Researcher: The target is a phosphohydrolase from Bacteroidales, possibly a single domain of it. The site mixes greasy and charged side chains across helices and loops, so how can a nanobody bury the first kind without stranding the second?

Target sequence: MTKIVYAAGSVAHKLHTGQMDKGGNDYFESHLLKVASRGFDWKEKVVGFLHDASEDCDVTVEDVLRMLDAEISKVVENPEENWWEEWMEDIDVYPCEVTHSITDEEREELKNALNLLNHHTASSREEYIAHISENRLALRVKMHDLENNMDLTRIPQPTAKDFARVERYRREYEFLTNALHNCVSG

Starting nanobody: QVQLQESGGGLVQPGGSLRLSCAASGRTFDILVMGWFRQAPGKGREFVASIFFILGKTDYTDSVKGRFTISRDNAKNTMYLQMNNLKPEDTATYYCARIPGVRNTRDVSLYDHWGQGTQVTVSS

Folding the sequences together gives this model.
Amino acid sequence: MTKIVYAAGSVAHKLHTGQMDKGGNDYFESHLLKVASRGFDWKEKVVGFLHDASEDCDVTVEDVLRMLDAEISKVVENPEENWWEEWMEDIDVYPCEVTHSITDEEREELKNALNLLNHHTASSREEYIAHISENRLALRVKMHDLENNMDLTRIPQPTAKDFARVERYRREYEFLTNALHNCVSG
Amino acid sequence: QVQLQESGGGLVQPGGSLRLSCAASGRTFDILVMGWFRQAPGKGREFVASIFFILGKTDYTDSVKGRFTISRDNAKNTMYLQMNNLKPEDTATYYCARIPGVRNTRDVSLYDHWGQGTQVTVSS
């Protein structure tokens, strides 16, 4: 049985190979894996792995979803191959998160969240965060993203720009936290 | 591992056409991006074109745009380079190659599997 979370991790790993974070650490391991591992369910984990693909790579969200479909098919068509990778030990995938395929509704849900998480889809940072706050999946993944990005220990010698960026992230995180609490009351 | 084999090179007059093929065998499910490089006498290998197999996305060096077309047949695991309106400066050994990632696909140093090369000579 193919686990879509592992397929998403493999796609992200391939797309971001050679990319480094601001501290010079491998981007997949220091960011994408960490964001995905904070996910509550498989949708948050999948979107967590893939949330920067269309922003950072020369691919669209639809391209990313086509690569995800292809990765699942590759595993299904070659069951005799060893598909395990070491990073898979660093993410919890529960039995209830196993799936053979995704429904059209689930695929649209992933697509919408991934589009919102690409900041190029909005005319301003404020609009970007506001649109994210209106979609629970995007909101939760963005909170995980901000938690990781606020970790200055990843940067050996933080600059004034780094501190200013983290302060902006703290304000955005608070806004999203308040938006999440309002959604629960509704 | 992936093995690559080029074919289709030869001698052609200026303005002529050739079609190169690159057949992949072995662990072909590992293929994401493949490219064509060429090496003229006394020069290094230079990027010609690349294709992202699953997505069909292509990239070309400026000197071949509009004259060369890269394509693939996913079922046959074969990449093609259709070369039209050939010029003497296109004379080179052409190599197909595979890169394990999707970034910096013009960088020759990132390609880890190479074919043996096929000679293309354009002269009157």

Modeller: Every structure and change in binding here is computed, not measured. Numbering is sequential along each chain, not an antibody scheme. The nanobody's CDR1 loop includes positions 27 to 32, CDR2 includes 52 to 57, and CDR3 includes 100 to 112. Each trial is compared with the parent, the best design so far.

Researcher: The first trial is I54V/R103K. Ile54 rests on the target's Ala70 and makes a backbone hydrogen bond to its Arg66, while Arg103 lies against its Gln19. Does this variant hold on more tightly?

Modeller: Seemingly not; its predicted grip stays similar, and the parent stays. Val54 meets target Met67 and Ala70, and Lys103 bonds to target Asp56's backbone and touches Cys57. Losses, including binder Lys57's bond to target Asp58, may offset these gains.

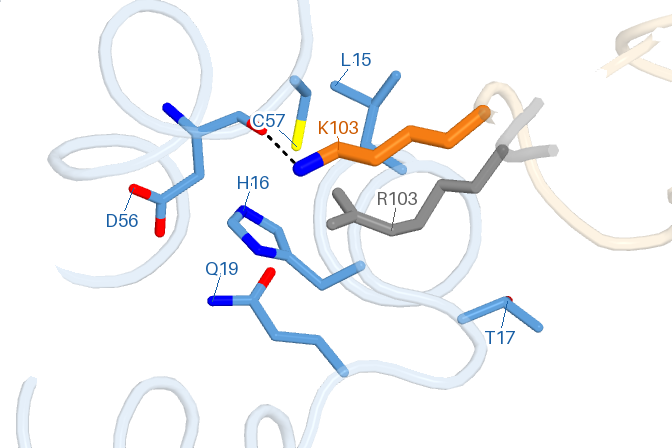
R103K near target Gln19, Asp56 and Cys57, with the old side chain gray, the new one orange and target residues blue. Here and below, any dashes link polar atoms that lie close in one sampled model; the text counts only contacts that most of the models share.

Researcher: Take I54F/L55F. Ile54 sits by target Arg66 and Ala70, and Leu55 nestles against target Asp63, Arg66 and Met67. Is this harmful or helpful?

Modeller: Very harmful, by prediction. No dependable binding arrangement emerges. Two rigid rings may be too bulky against this helix, though either alone could be responsible.

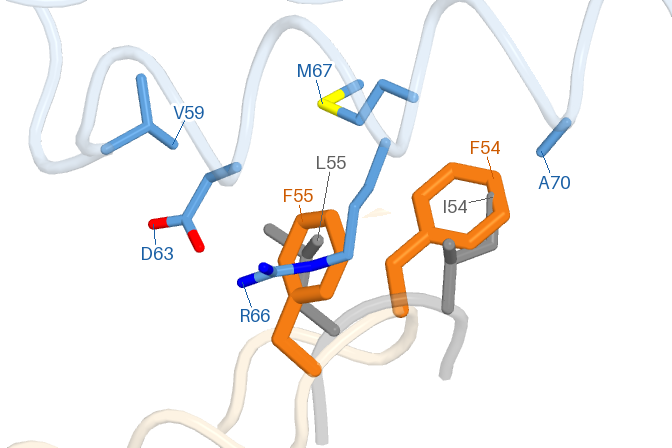
L55F and I54F by target Asp63, Arg66, Met67 and Ala70.

Researcher: R27L/I54R/R103K changes Arg27, which forms a salt bridge with target Glu81, plus Ile54 by target Ala70 and Arg103 by target Gln19. Would it raise or lower binding?

Modeller: Lower it sharply, most likely, with the docking left uncertain. R103K was tolerated earlier, so suspicion falls on the lost salt bridge or on a positive charge placed near target Arg66.

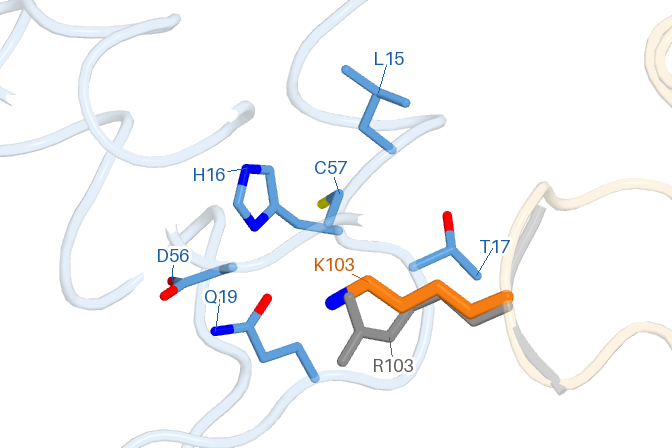
R103K laid onto the parent's pose, near target Gln19, Asp56 and Cys57.

Researcher: In L55W/V102R, Leu55 gives up its place on the target's Asp63–Met67 stretch, and Val102 its contact with target Leu15. Does binding get worse or better?

Modeller: Much worse, most likely. The nanobody has no convincing placement. Tryptophan may crowd the helix, and arginine may be a poor partner for greasy Leu15.

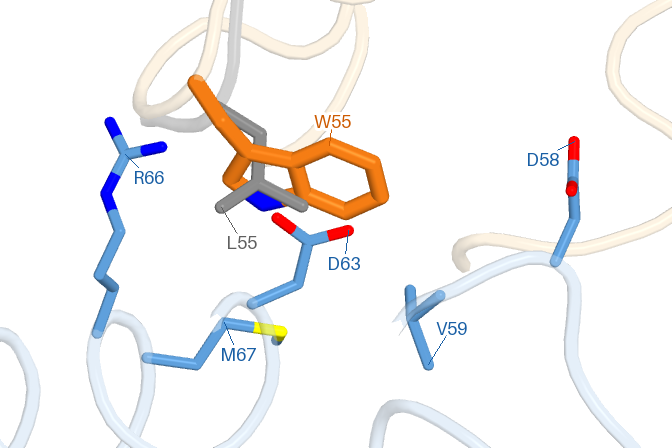
L55W laid onto the parent's pose, by target Asp63, Arg66 and Met67.

Researcher: Next is F29E/L55I/V102Y/T105L. Phe29 lies on target Lys74, Glu81 and Trp83, Leu55 on the same helical stretch, and Val102 on target Leu15. Thr105 has no lasting partner. Does this give better affinity than the parent?

Modeller: Yes, better predicted affinity, and it becomes the parent. The nanobody shifts, and Glu29 has no regular contact. Ile55 keeps leucine's partners and adds a backbone hydrogen bond to target Arg66. Tyr102 spreads over target Lys14, Leu15 and Met67 and pairs backbone to backbone with Asp58. Leu105 leans on that same Asp58 and makes a backbone bond to it. Firmer CDR3 anchoring plausibly outweighs the CDR1 loss, but no mutation can take sole credit.

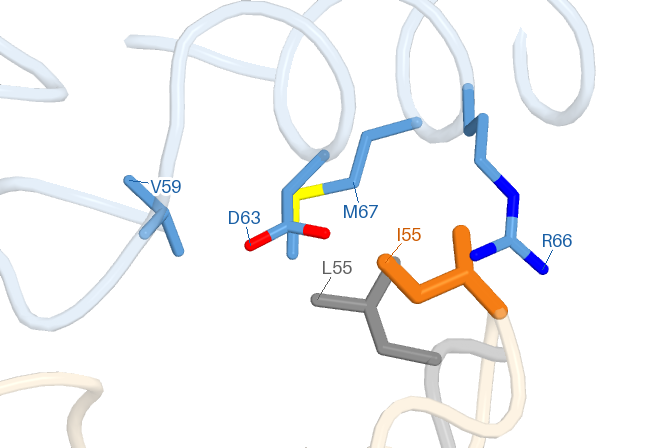
L55I by target Val59, Asp63, Arg66 and Met67.

Researcher: Consider F52Y/P100N/Y102N/R103W. Phe52 covers target Val59 and Met67, Pro100 grazes target Thr17, Tyr102 has the contacts just described, and Arg103 now lies on target Asp56 and Cys57. Should this set be avoided?

Modeller: Yes, predicted binding drops steeply, and no reliable complex appears. Asparagine probably cannot replace the tyrosine's broad surface, although three other mutations cloud that reading.

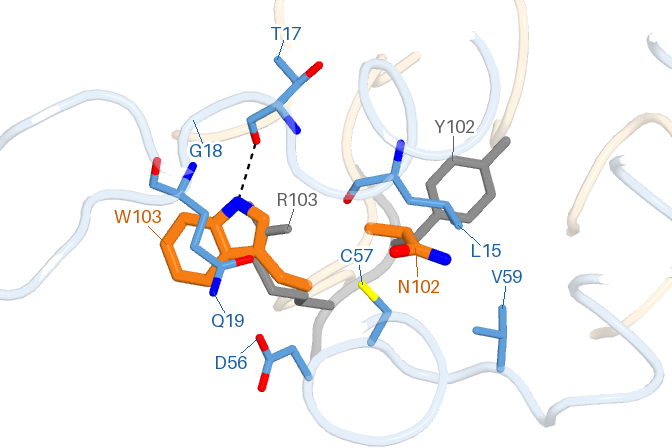
R103W and Y102N near target Leu15, Gln19, Asp56 and Cys57.

Researcher: F52R/I55D/Y102V replaces three residues that all touch target Met67. Does this variant grip more tightly?

Modeller: Seemingly not; its modelled grip loosens drastically, leaving its position unresolved. Charges are costly to bury on a greasy patch, and Asp55 could be repelled by target Asp63. Valine also offers less surface at 102.

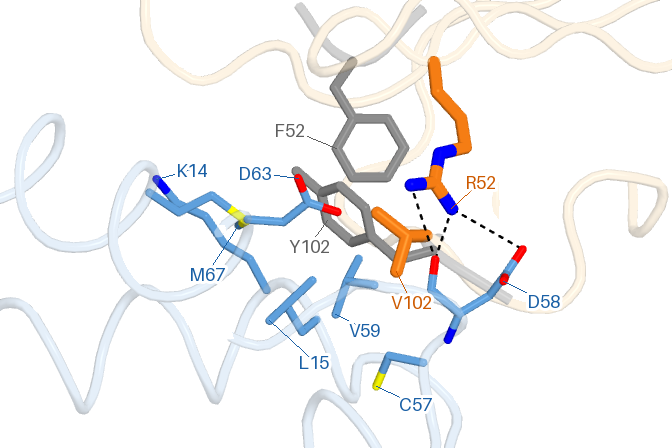
Y102V and F52R near target Leu15, Val59 and Met67.

Researcher: F52Y/I54V/I55V/K57R is confined to CDR2. Phe52 and Ile55 share target Met67, Ile54 now just brushes target Ala70, and Lys57 forms a salt bridge with target Asp63. Harmful or helpful?

Modeller: Harmful, the prediction says, so the parent stands. Tyr52 adds a hydrogen bond to target Asp58's backbone, Val54 reaches target Met67, Val55 keeps isoleucine's contacts, and Arg57 keeps the salt bridge but loses the packing. Binder Leu105, however, lets go of Asp58. Even conservative swaps in one loop may unseat another.

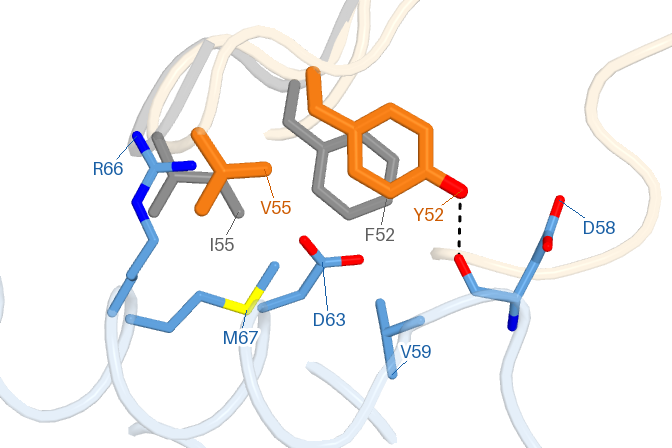
I55V and F52Y by target Asp58, Val59, Arg66 and Met67.

Researcher: In I54V/P100K/L110Y, Ile54 and Pro100 only skim target Ala70 and Thr17 respectively, and Leu110 has no consistent contact. Would you expect binding to rise or fall?

Modeller: Rise, most likely, and all three carry forward. Val54 and Lys100 skim the same partners, and Tyr110 finds none, so contacts do not explain the gain.

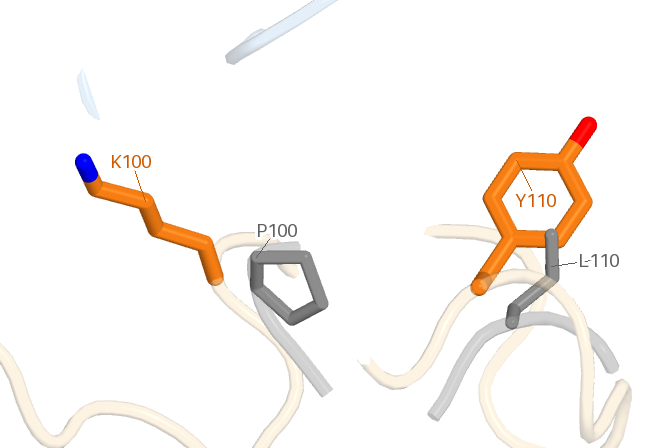
P100K and L110Y, with no target residue close enough to draw.

Researcher: Then comes K100P/Y102L/N104V. Lys100 grazes target Thr17, Tyr102 spans target Lys14, Leu15 and Met67, and both it and Asn104 make backbone bonds to target Asp58. Is binding worse or better?

Modeller: Far worse, most likely, with no trustworthy docking. Proline at 100 was workable before, which points toward the lost ring at 102 or a loop reshaped by branched Val104.

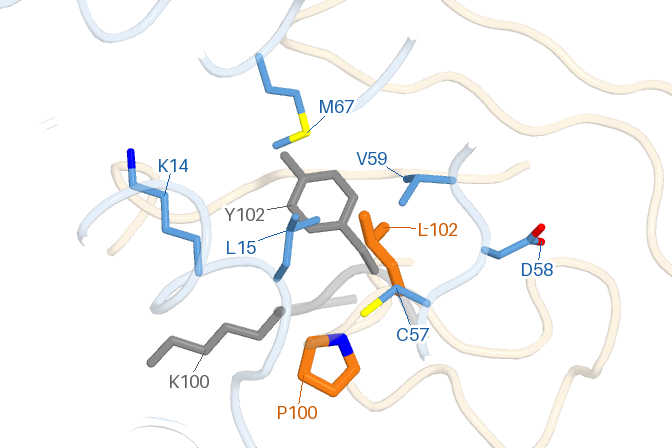
Y102L and K100P near target Lys14, Leu15, Asp58 and Met67.

Researcher: For G101N/R103K, Gly101 hardly reaches target Lys14, and Arg103 currently rests on target Gln19 and Cys57. Does affinity beat the parent's?

Modeller: Yes, computed affinity is better, making this the parent. Asn101 lightly touches target Thr17, and Lys103 skims target Asp56, Cys57 and Asp58. Binder Leu32 gains target Leu15, Tyr102 trades target Met67 for Cys57, and Asn104 loses its bond. Replacing glycine might steady the loop, but the contacts give no clear reason.

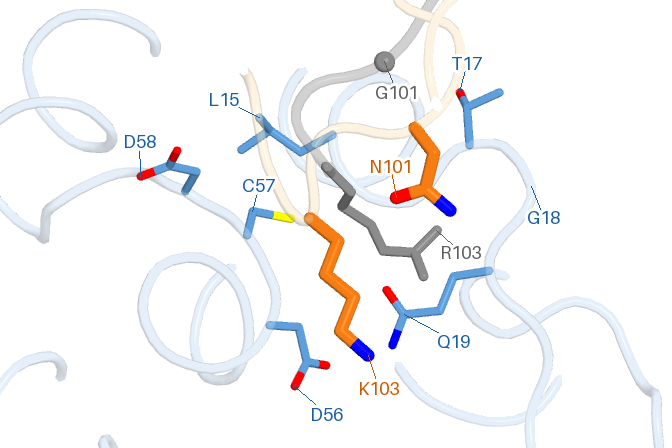
R103K and G101N near target Thr17, Asp56, Cys57 and Asp58.

Researcher: K57Q/Y102W alters the lysine paired with target Asp63 and the tyrosine on target Lys14, Leu15 and Cys57. Should it be avoided?

Modeller: Yes, expected binding falls a long way, and the fit becomes uncertain. Neutral glutamine cannot form the salt bridge, and tryptophan may overfill the tyrosine's space.

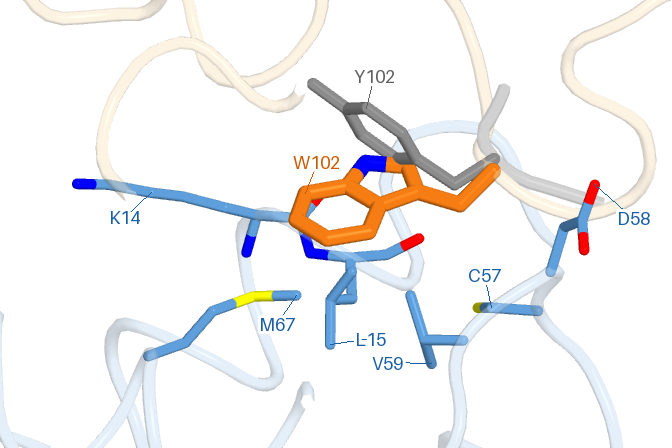
Y102W laid onto the parent's pose, near target Lys14, Leu15 and Cys57.

Researcher: With F52D/K57R/K103R/L105V, Phe52 starts on target Val59 and Met67, Lys57 on target Asp63, Lys103 loosely by target Asp56 to Asp58, and Leu105 on that Asp58. Is the hold tighter?

Modeller: Seemingly not; the predicted hold is far weaker, with no credible arrangement. Both arginines have appeared in docked designs, so I suspect aspartate facing a greasy patch flanked by acids, or the shorter residue at 105.

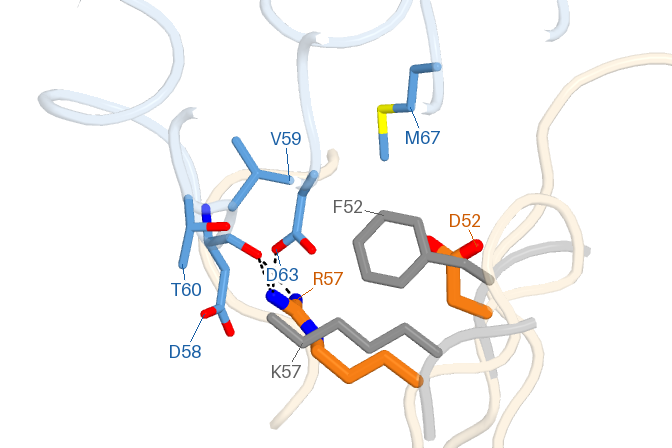
K57R and F52D by target Asp58, Val59, Asp63 and Met67.

Researcher: I55V/K57E/K100R/Y102W changes Ile55 on the target helix, Lys57 at target Asp63, Lys100 near target Thr17, and Tyr102 on target Leu15. Does it harm or help the complex?

Modeller: It is predicted to do great harm, and no dependable complex results. Glu57 would turn attraction to Asp63 into repulsion. Tryptophan at 102 is again suspect, but has never been tried alone.

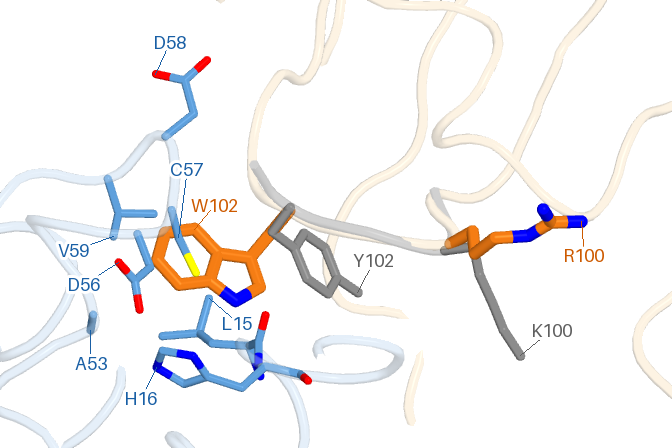
Y102W and K100R laid onto the parent's pose, near target Leu15, Asp56 and Asp58.

Researcher: In F53T/D112A, neither Phe53 nor Asp112 has a steady partner on the target. Would this raise or lower binding?

Modeller: Raise it, most likely, and both are kept. Neither new residue makes lasting contact, so any benefit is presumably indirect, perhaps through loop shape.

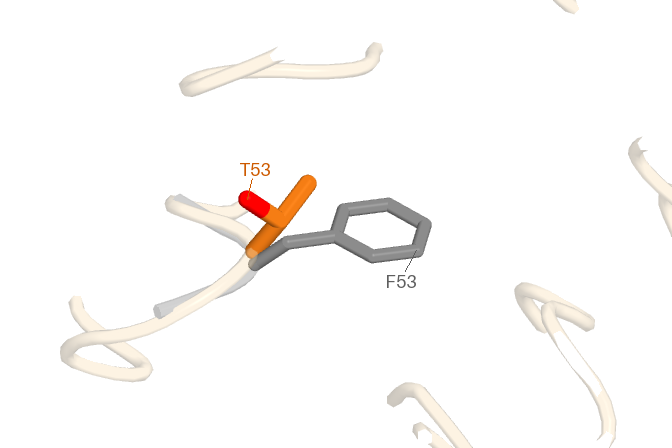
F53T, with no target residue near enough to show.

Researcher: Which design is best overall, and what does this target want?

Modeller: That last variant, F29E/F53T/I54V/L55I/P100K/G101N/V102Y/R103K/T105L/L110Y/D112A relative to the start. It is predicted to bind far better than the starting nanobody, with a confidently modelled interface.

Final sequence: QVQLQESGGGLVQPGGSLRLSCAASGRTEDILVMGWFRQAPGKGREFVASIFTVIGKTDYTDSVKGRFTISRDNAKNTMYLQMNNLKPEDTATYYCARIKNYKNLRDVSYYAHWGQGTQVTVSS

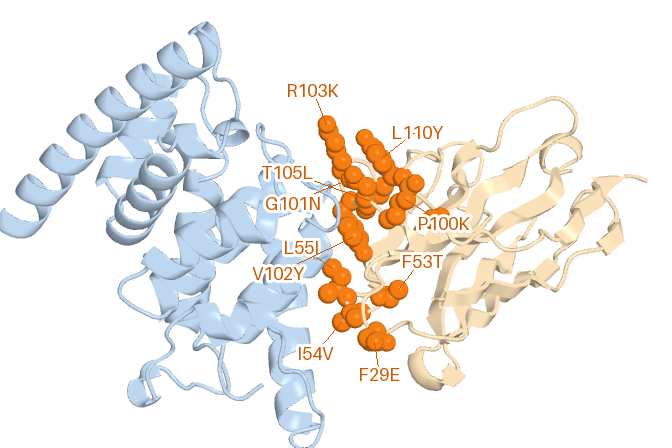
The whole final complex, target pale blue and binder pale orange, with side chains that differ from the start as orange spheres.

Modeller: The predictions favor hydrophobic cover with a well-placed charge. Binder Leu32 lies on target Lys14 and Leu15, and Phe52 supplies a nonpolar ring for target Val59 and Met67. Position 55 suits a medium aliphatic residue such as isoleucine against target Asp63, Arg66 and Met67, while 57 suits a positive lysine facing Asp63. In CDR3, Tyr102 covers target Leu15 and Cys57, and both it and Leu105 fasten to target Asp58 through backbone hydrogen bonds. Positions with little direct contact are also worth varying.

The predictions disfavor charges at 52 or 55, large rings at 54 or 55, losing the positive charge at 57, and replacing Tyr102. Each warning comes from combined mutations, so none is established for a single substitution.